How a nanobody meets a bacterial A/B barrel protein

The target is a stress-response A/B barrel domain-containing protein from Acidobacteriota. The binder is a nanobody, a single antibody domain that reaches its target through three loops, CDR1 to CDR3, and here also through part of its framework. Residues are numbered sequentially along each chain shown.

Target sequence: MIVHVVLFRPRPDVSDAEREGLLESMRVAAREVPSVRGFRIGAHLDPPPTYVLGGFPSFPWIALLEFDDTAGLQAYLTHPLHRDLGTRFNATAEAALIYDYEIAEAMK

Starting binder sequence: QVQLQESGGGLVQAGGSLRLSCAASGSTVTLNNAGWYRQAPGKEREFVAGIFGGGDTLYADSVKGRFTISRDNDTVYLQMNSLKPEDTAVYYCAALEFGYGGGYRMLRYWGQGTQVTVSS

Predicted structure:
């Protein structure tokens, strides 16, 4: 399983219309691109005081997309709906970090 | 570091035109993902127009058909036609810088802004 991880911070002055347009583009891409097996978006939680480290950037949002394999991820990244999402993301985001992970199955 | 310099602002009568320019300087910066944003007095900054990767463009509904974003070498332009008093704002250029390491880093950089004033 491949997980595409997007940590992002929208511009501080993003309008409600811009935010909703981005979220809808994410939902459309996740629903309509055949290779997407899962999609989650989450809000950052403040860490407990014992984990607070100074000088590191924080991101208020995370998006997680799941794929069976790297071919599925590549099909998503090249899909027209991902390009439309990317255009809106690039207009909306102030900062982002993007990582791809291969996830080993944990013992059940 | 990315440095963005806007020019072309000024005073114009309603129905007139202005062309804004944004030039980038920095060791590895290109304006492949750049745009224009504006802030009117007492309002939040809003997206106006963007030009991205393969030349894809996006416009705010309020400027569609009147404004055109374009890119030529290391300069991004905003052609503003049929200007209205509600277009009065400080216009900011912004660009995305990408860094590589264990993943992709994206960071937006802002210019200082240029004043556009549209008189009735």
């Amino acid at each position: 399983m491949i997980v595409h991880v997007v940590l992002f911070r929208p511009r501080p002055d993003v309008s409600d219309a811009e935010r909703e347009g981005l979220l809808e583009s994410m939902r459309v891409a996740a629903r309509e691109v055949p290779s997407v097996r899962g999609f989650r978006i989450g809000a950052h939680l403040d860490p407990p005081p014992t984990y607070v480290l100074g000088g590191f950037p924080s991101f208020p949002w995370i998006a997680l997309l799941e794929f069976d394999d790297t071919a599925g991820l590549q099909a998503y990244l090249t899909h027209p709906l991902h390009r439309d999402l990317g255009t809106r993301f690039n207009a909306t985001a102030e900062a982002a970090l993007i990582y791809d992970y291969e996830i080993a199955e944990a013992m059940k | 570091q990315v440095q963005l310099q806007e020019s072309g602002g000024g005073l114009v009568q309603a129905g007139g035109s202005l062309r804004l320019s944004c030039a980038a300087s920095g060791s590895t910066v290109t304006l492949n993902n750049a745009g224009w944003y504006r802030q009117a007095p007492g309002k939040e900054r809003e997206f106006v127009a963007g030009i991205f990767g393969g030349g894809d463009t996006l416009y705010a509904d309020s400027v569609k058909g009147r404004f055109t974003i374009s890119r030529d070498n290391d300069t991004v332009y905003l052609q503003m036609n049929s200007l209205k008093p509600e277009d009065t704002a400080v216009y900011y250029c912004a660009a995305l810088e990408f860094g590589y390491g264990g993943g992709y880093r994206m960071l937006r950089y802002w210019g200082q802004g240029t004043q556009v004033t549209v008189s009735s």

Every structure and every binding outcome below is computed; nothing has been measured in a laboratory.

In its modelled pose, the starting nanobody covers a helix end of the target (T87, F89, N90, A91), the turn after it (A93), and the strand from E94 to Y99. CDR3 does most of the work. The backbones of binder residues Y104, M106 and R108 hydrogen-bond to the backbones of target I98, A96 and E94, so the loop runs along the strand like an extra one. The R108 side chain also hydrogen-bonds to the backbone of N90 and A93. In CDR2, F52 rests on T87, N90 and A91, L58 touches T87, and D56 forms a salt bridge with target R83. N33 in CDR1 hydrogen-bonds to N90. From the framework, R45 pairs with target D13, while Y37 and W110 lie against R11. This design is the first reference; a variant replaces it only when predicted to bind better.

Problem: Does the variant carrying D56W in CDR2 and M106W in CDR3 leave binding intact?

Solution: No, it is predicted to impair binding severely, and the reference stays. In the reference, D56 pairs with target R83, and M106 sits against F89 and A96. The variant yields no pose reliable enough to read new contacts from. Tryptophan has no charge to offer R83, which probably contributes, but the two substitutions come together and their shares can't be separated.

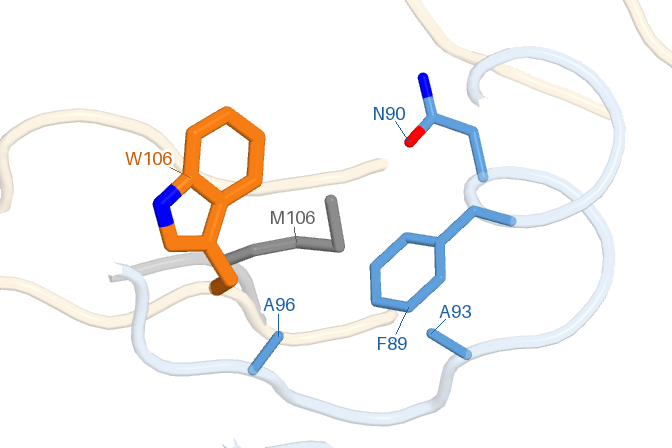
M106W, with the old side chain in gray, the new one in orange and target residues F89, N90, A93 and A96 in blue, laid onto the earlier design's pose. Dashes in these pictures mark polar contacts in a single prediction; the discussion ignores those that don't recur across predictions.

Problem: What's the verdict on F52W, a substitution in CDR2 where the phenylalanine lies over target T87, N90 and A91?

Solution: Unfavourable, with far weaker predicted binding, so the reference is kept. F52 fills a small patch made by the end of the target helix. With tryptophan there, the model no longer settles on a trustworthy arrangement. A likely reason is size: the larger ring system may not fit the space that phenylalanine occupies.

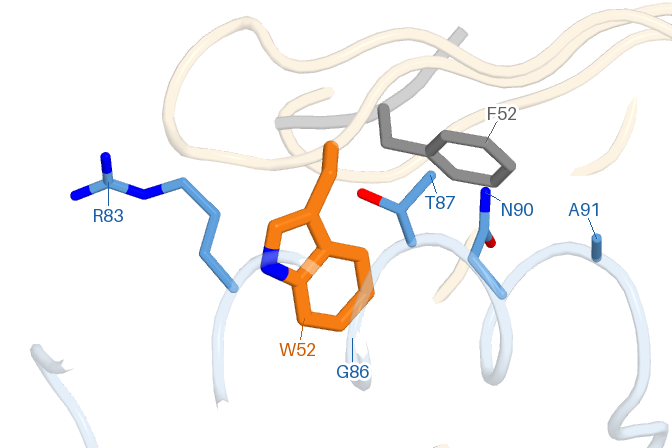
F52W beside target residues R83, G86, T87, N90 and A91.

Problem: We are trying to decide which designs to keep, so may I ask whether the variant with F52Y in CDR2 and L107K in CDR3 should bind the target worse than the reference?

Solution: No, it should bind better, by prediction, and it becomes the new reference. Y52 keeps the contacts of F52 with T87, N90 and A91, and K107 stays at the fringe of E94 and A95, as L107 does. Framework F47 loses its contact with A91. Tyrosine's hydroxyl may suit the polar T87 and N90, but the gain belongs to the pair, not to either substitution alone.

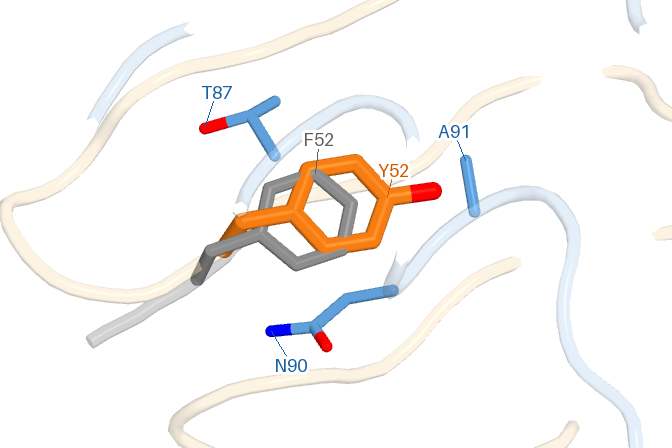
F52Y beside target residues T87, N90 and A91.

Problem: Predict the direction in which G53A in CDR2 and K107Y in CDR3, made together, shift affinity for the target.

Solution: Neither direction; affinity is likely about unchanged, and the reference stays. G53 only grazes target R83, and A53 has no steady contact at all. Y107 settles against A95, where K107 makes only marginal contact, but M106 loses its touch on A93. The gained and lost contacts may offset each other.

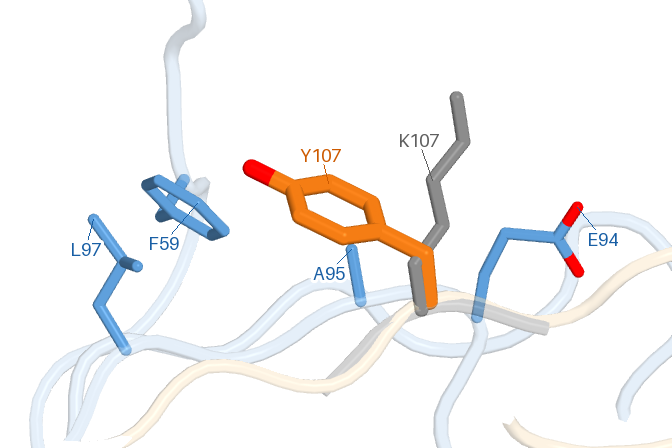
K107Y beside target residues F59, E94, A95 and L97.

Problem: Is binding to the target diminished in the variant with G53K and G54D, neighbours at the tip of CDR2?

Solution: Yes, diminished, according to the prediction, and the reference is retained. Both glycines lie at the edge of target R83. D54 gains a salt bridge with R83, but K53 finds no steady partner, and framework R45 loses its salt bridge with target D13. One new ion pair thus comes with the loss of another, and K53 adds a positive charge near the positive R83, which may count against the pair.

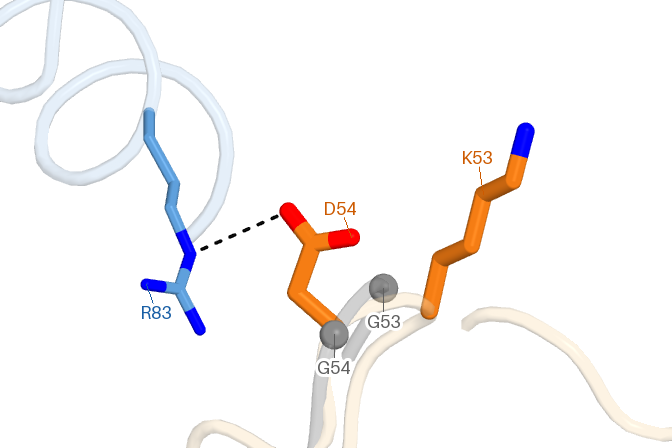
G53K and G54D beside target residue R83.

Problem: Explain whether the R108L variant, changed near the end of CDR3, gains or loses affinity for the target compared with the reference.

Solution: It loses affinity, by a wide predicted margin, and the reference stands. The R108 side chain hydrogen-bonds to the backbone of N90 and A93 and lies against E94, despite having the like-charged R11 close by. Leucine can make no such hydrogen bonds, which probably explains much of the loss. No dependable pose emerges to show what L108 does instead.

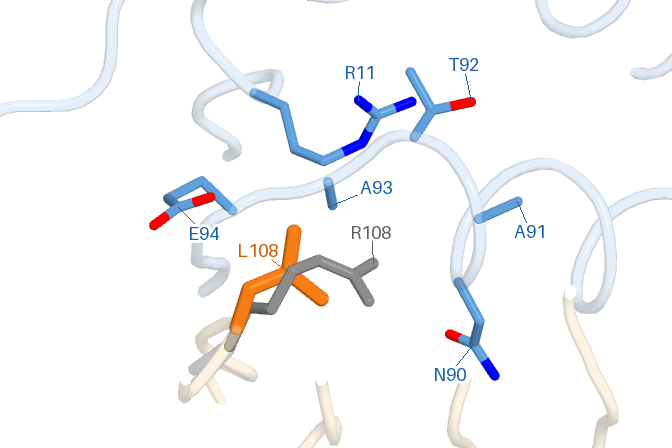
R108L beside target residues R11, N90, A91, T92, A93 and E94, laid onto the earlier design's pose.

Problem: Does G99T, a substitution in a part of CDR3 that has no steady contact with the target, leave binding intact?

Solution: Yes, and it is predicted to improve it, so this variant becomes the reference. T99 touches the target no more than G99 does, and no other contact changes. The interface therefore offers no explanation. An effect within the loop itself is possible, since glycine is the most flexible residue, but the contacts can't confirm it.

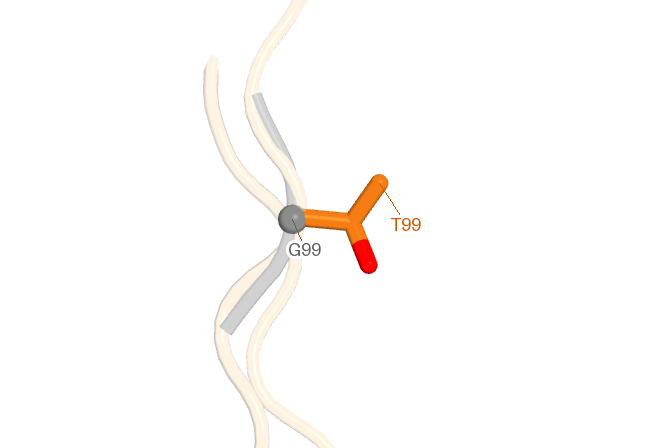
G99T, with no target residue close enough to be drawn.

Problem: What's the verdict on G54E in CDR2 together with T99E in CDR3?

Solution: Neutral. Predicted binding is about unchanged, and the reference carries on. E54 forms a salt bridge with target R83, as its negative charge allows, while E99 still has no steady contact. Elsewhere F47 regains A91 and D56 leans on R83 and T87, but N33 loses its hydrogen bond to N90. R83 already has D56 as a partner, so a second acid may add little.

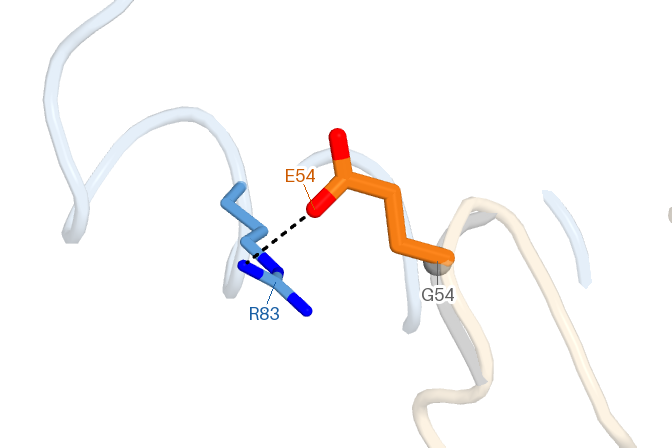
G54E beside target residue R83.

Problem: We are still deciding which designs to keep, so should the variant with N33L in CDR1 and R108A in CDR3 bind the target worse than the reference?

Solution: Yes, much worse than the reference, by prediction, and it is set aside. N33 hydrogen-bonds to target N90, and the R108 side chain holds the backbone of N90 and A93. Neither leucine nor alanine has a side chain able to replace those hydrogen bonds, a probable cause of the loss. The variant has no reliable pose, and the pairing leaves the share of each substitution open.

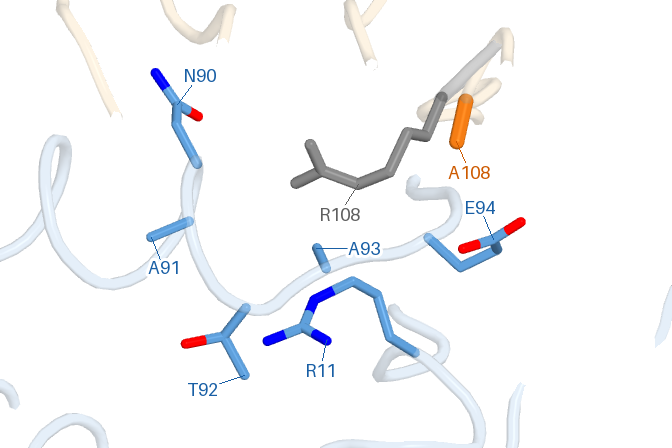
R108A beside target residues R11, N90, A91, T92, A93 and E94, laid onto the earlier design's pose.

Problem: Predict the direction in which Y104I, in the stretch of CDR3 beside the target strand, shifts affinity for the target.

Solution: Upward; affinity likely rises, and this variant becomes the reference. The backbone hydrogen bond to I98 remains, as expected when only the side chain changes, and I104 still rests against I98. The list of contacts is the same, so the reason is only an inference: a compact aliphatic side chain may match the aliphatic I98 better than a large, partly polar ring.

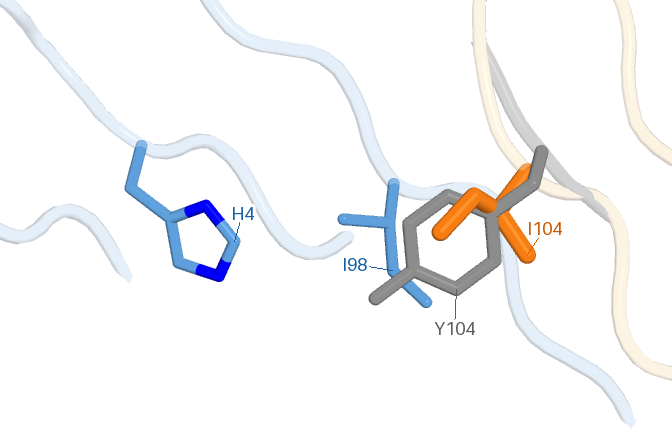
Y104I beside target residues H4 and I98.

Problem: Is binding to the target diminished in the I104W variant, which puts a large aromatic side chain at the same CDR3 position?

Solution: Yes, it is predicted to be diminished, and I104 stays in the reference. W104 keeps both the backbone hydrogen bond to I98 and the side-chain contact with it, so the contacts alone don't account for the drop. Bulk is a plausible cause, in keeping with the preference for isoleucine over tyrosine here.

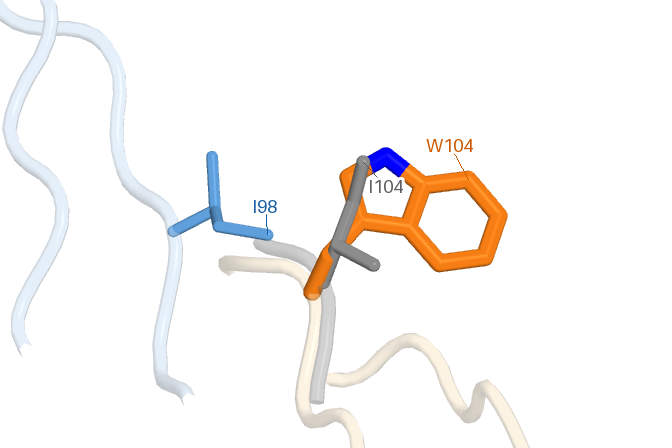
I104W beside target residue I98.

Problem: Explain whether the variant with N33D in CDR1 and G54E in CDR2 gains or loses affinity for the target compared with the reference.

Solution: Neither; affinity is predicted to be about conserved, and the reference is unchanged. D33 only brushes N90, so the hydrogen bond made by N33 is gone. E54 stays at the margin of R83 and forms no salt bridge this time, while F47 picks up A91. That contact may compensate for the lost hydrogen bond, though the pairing leaves this uncertain.

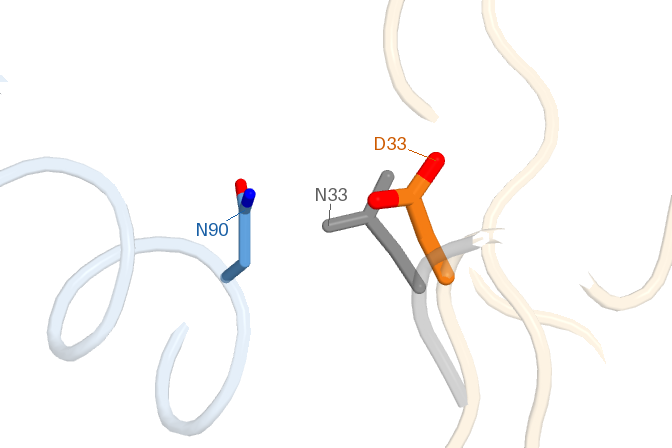
N33D beside target residue N90.

Problem: Does the variant with I104W and M106F, both in the CDR3 stretch along the target strand, leave binding intact?

Solution: No, binding is predicted to be badly impaired, and the reference holds. I104 rests on I98, and M106 reaches F89, A93, A95 and A96. No trustworthy pose shows where the new rings go. I104W alone is predicted to cost less than this, so M106F probably adds to the harm; a stiff ring may follow that surface less well than flexible methionine.

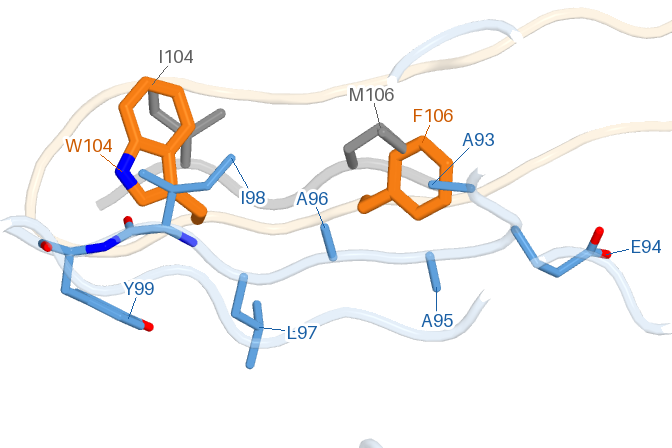
I104W and M106F beside target residues A93, E94, A95, A96, L97, I98 and Y99, laid onto the earlier design's pose.

Problem: What's the verdict on R108L when it is made in the current reference, which now carries Y52, T99, I104 and K107?

Solution: Unfavourable, with far weaker predicted binding, so R108 remains. The arginine has the same role as in the starting design, with its side chain hydrogen-bonded to the backbone of N90 and A93. Leucine again lacks the polar group for this, and again no pose can be trusted. The changes made elsewhere don't appear to relieve the need for arginine.

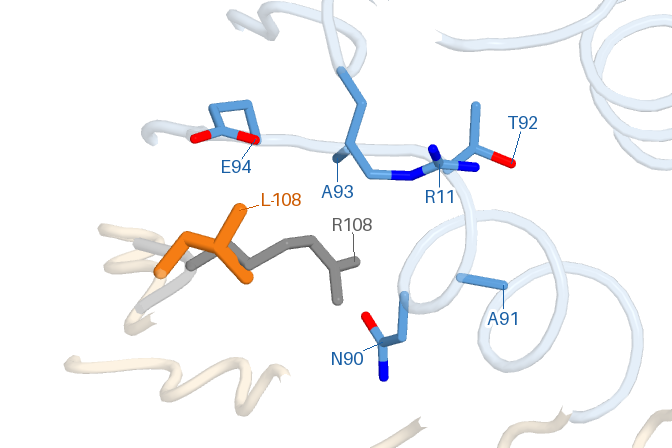
R108L in the later design, beside target residues R11, N90, A91, T92, A93 and E94, laid onto the earlier design's pose.

Problem: Choosing again which designs to keep, should the variant with G102P and R108L, both in CDR3, bind the target worse than the reference?

Solution: Yes, far worse than the reference, by prediction, and it is not kept. G102 only skims target Y99, whereas R108 is a central contact. Losing the arginine's hydrogen bonds is the likelier cause, since R108L alone is predicted to be just as damaging in kind. With no reliable pose, the effect of proline stays unknown.

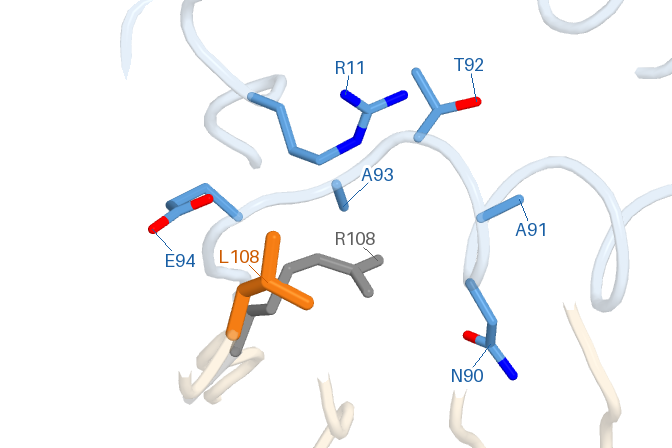
R108L from the variant that also carries G102P, beside target residues R11, N90, A91, T92, A93 and E94, laid onto the earlier design's pose.

Problem: Predict the direction in which D56I and L58R, both in CDR2, shift affinity for the target.

Solution: Downward; affinity likely drops a long way, and the reference stays. D56 forms the salt bridge with target R83, and L58 touches T87. Isoleucine can't pair with R83, and R58 brings a positive charge to a region that already holds one, a probable reason for the loss. The model gives no dependable pose, and the two effects can't be told apart.

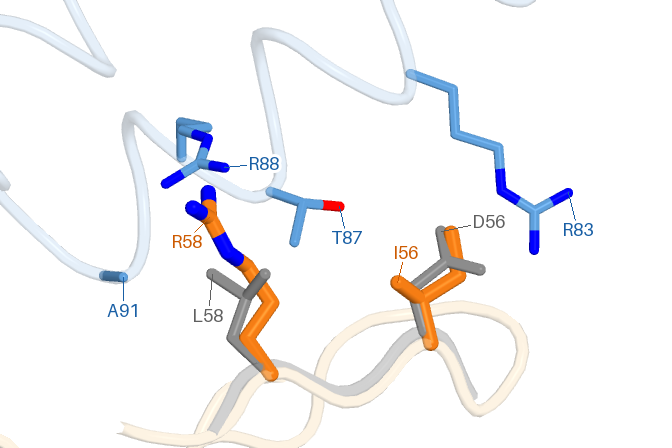
D56I and L58R beside target residues R83, T87, R88 and A91, laid onto the earlier design's pose.

The best design overall is therefore the starting nanobody with F52Y, G99T, Y104I and L107K. It is predicted to bind far better than the start, in a confidently modelled pose.

Final binder sequence: QVQLQESGGGLVQAGGSLRLSCAASGSTVTLNNAGWYRQAPGKEREFVAGIYGGGDTLYADSVKGRFTISRDNDTVYLQMNSLKPEDTAVYYCAALEFTYGGGIRMKRYWGQGTQVTVSS

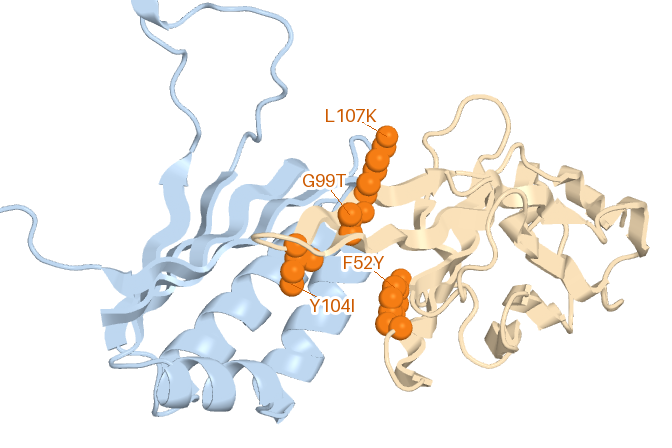
The whole final complex, with the target in pale blue, the binder in pale orange and the side chains that differ from the start as orange spheres.

What does this target want from a binder? The predictions favor a CDR3 that runs along the strand from E94 to I98, with arginine at 108 above all: leucine fails there each time, and alanine fails alongside N33L. At 104 they favor isoleucine over tyrosine, and either isoleucine or tyrosine looks safer than tryptophan, whose predicted cost against isoleucine is clear. At 106 flexible methionine is the safe choice, since both aromatic replacements fail, though always in company. At 52 a mid-sized aromatic suits the helix end; tyrosine does well together with L107K, and tryptophan is to be avoided. Position 107 tolerates lysine or tyrosine.

Near target R83, the predictions favor keeping the acid at 56 and the small hydrophobic residue at 58, although neither is tested alone. Extra acids at 54 bring no clear gain, and lysine at 53 is suspect. N33 seems replaceable by aspartate, at least alongside G54E. Threonine at 99 helps for reasons the contacts don't show, a reminder that not every useful change lies at the interface.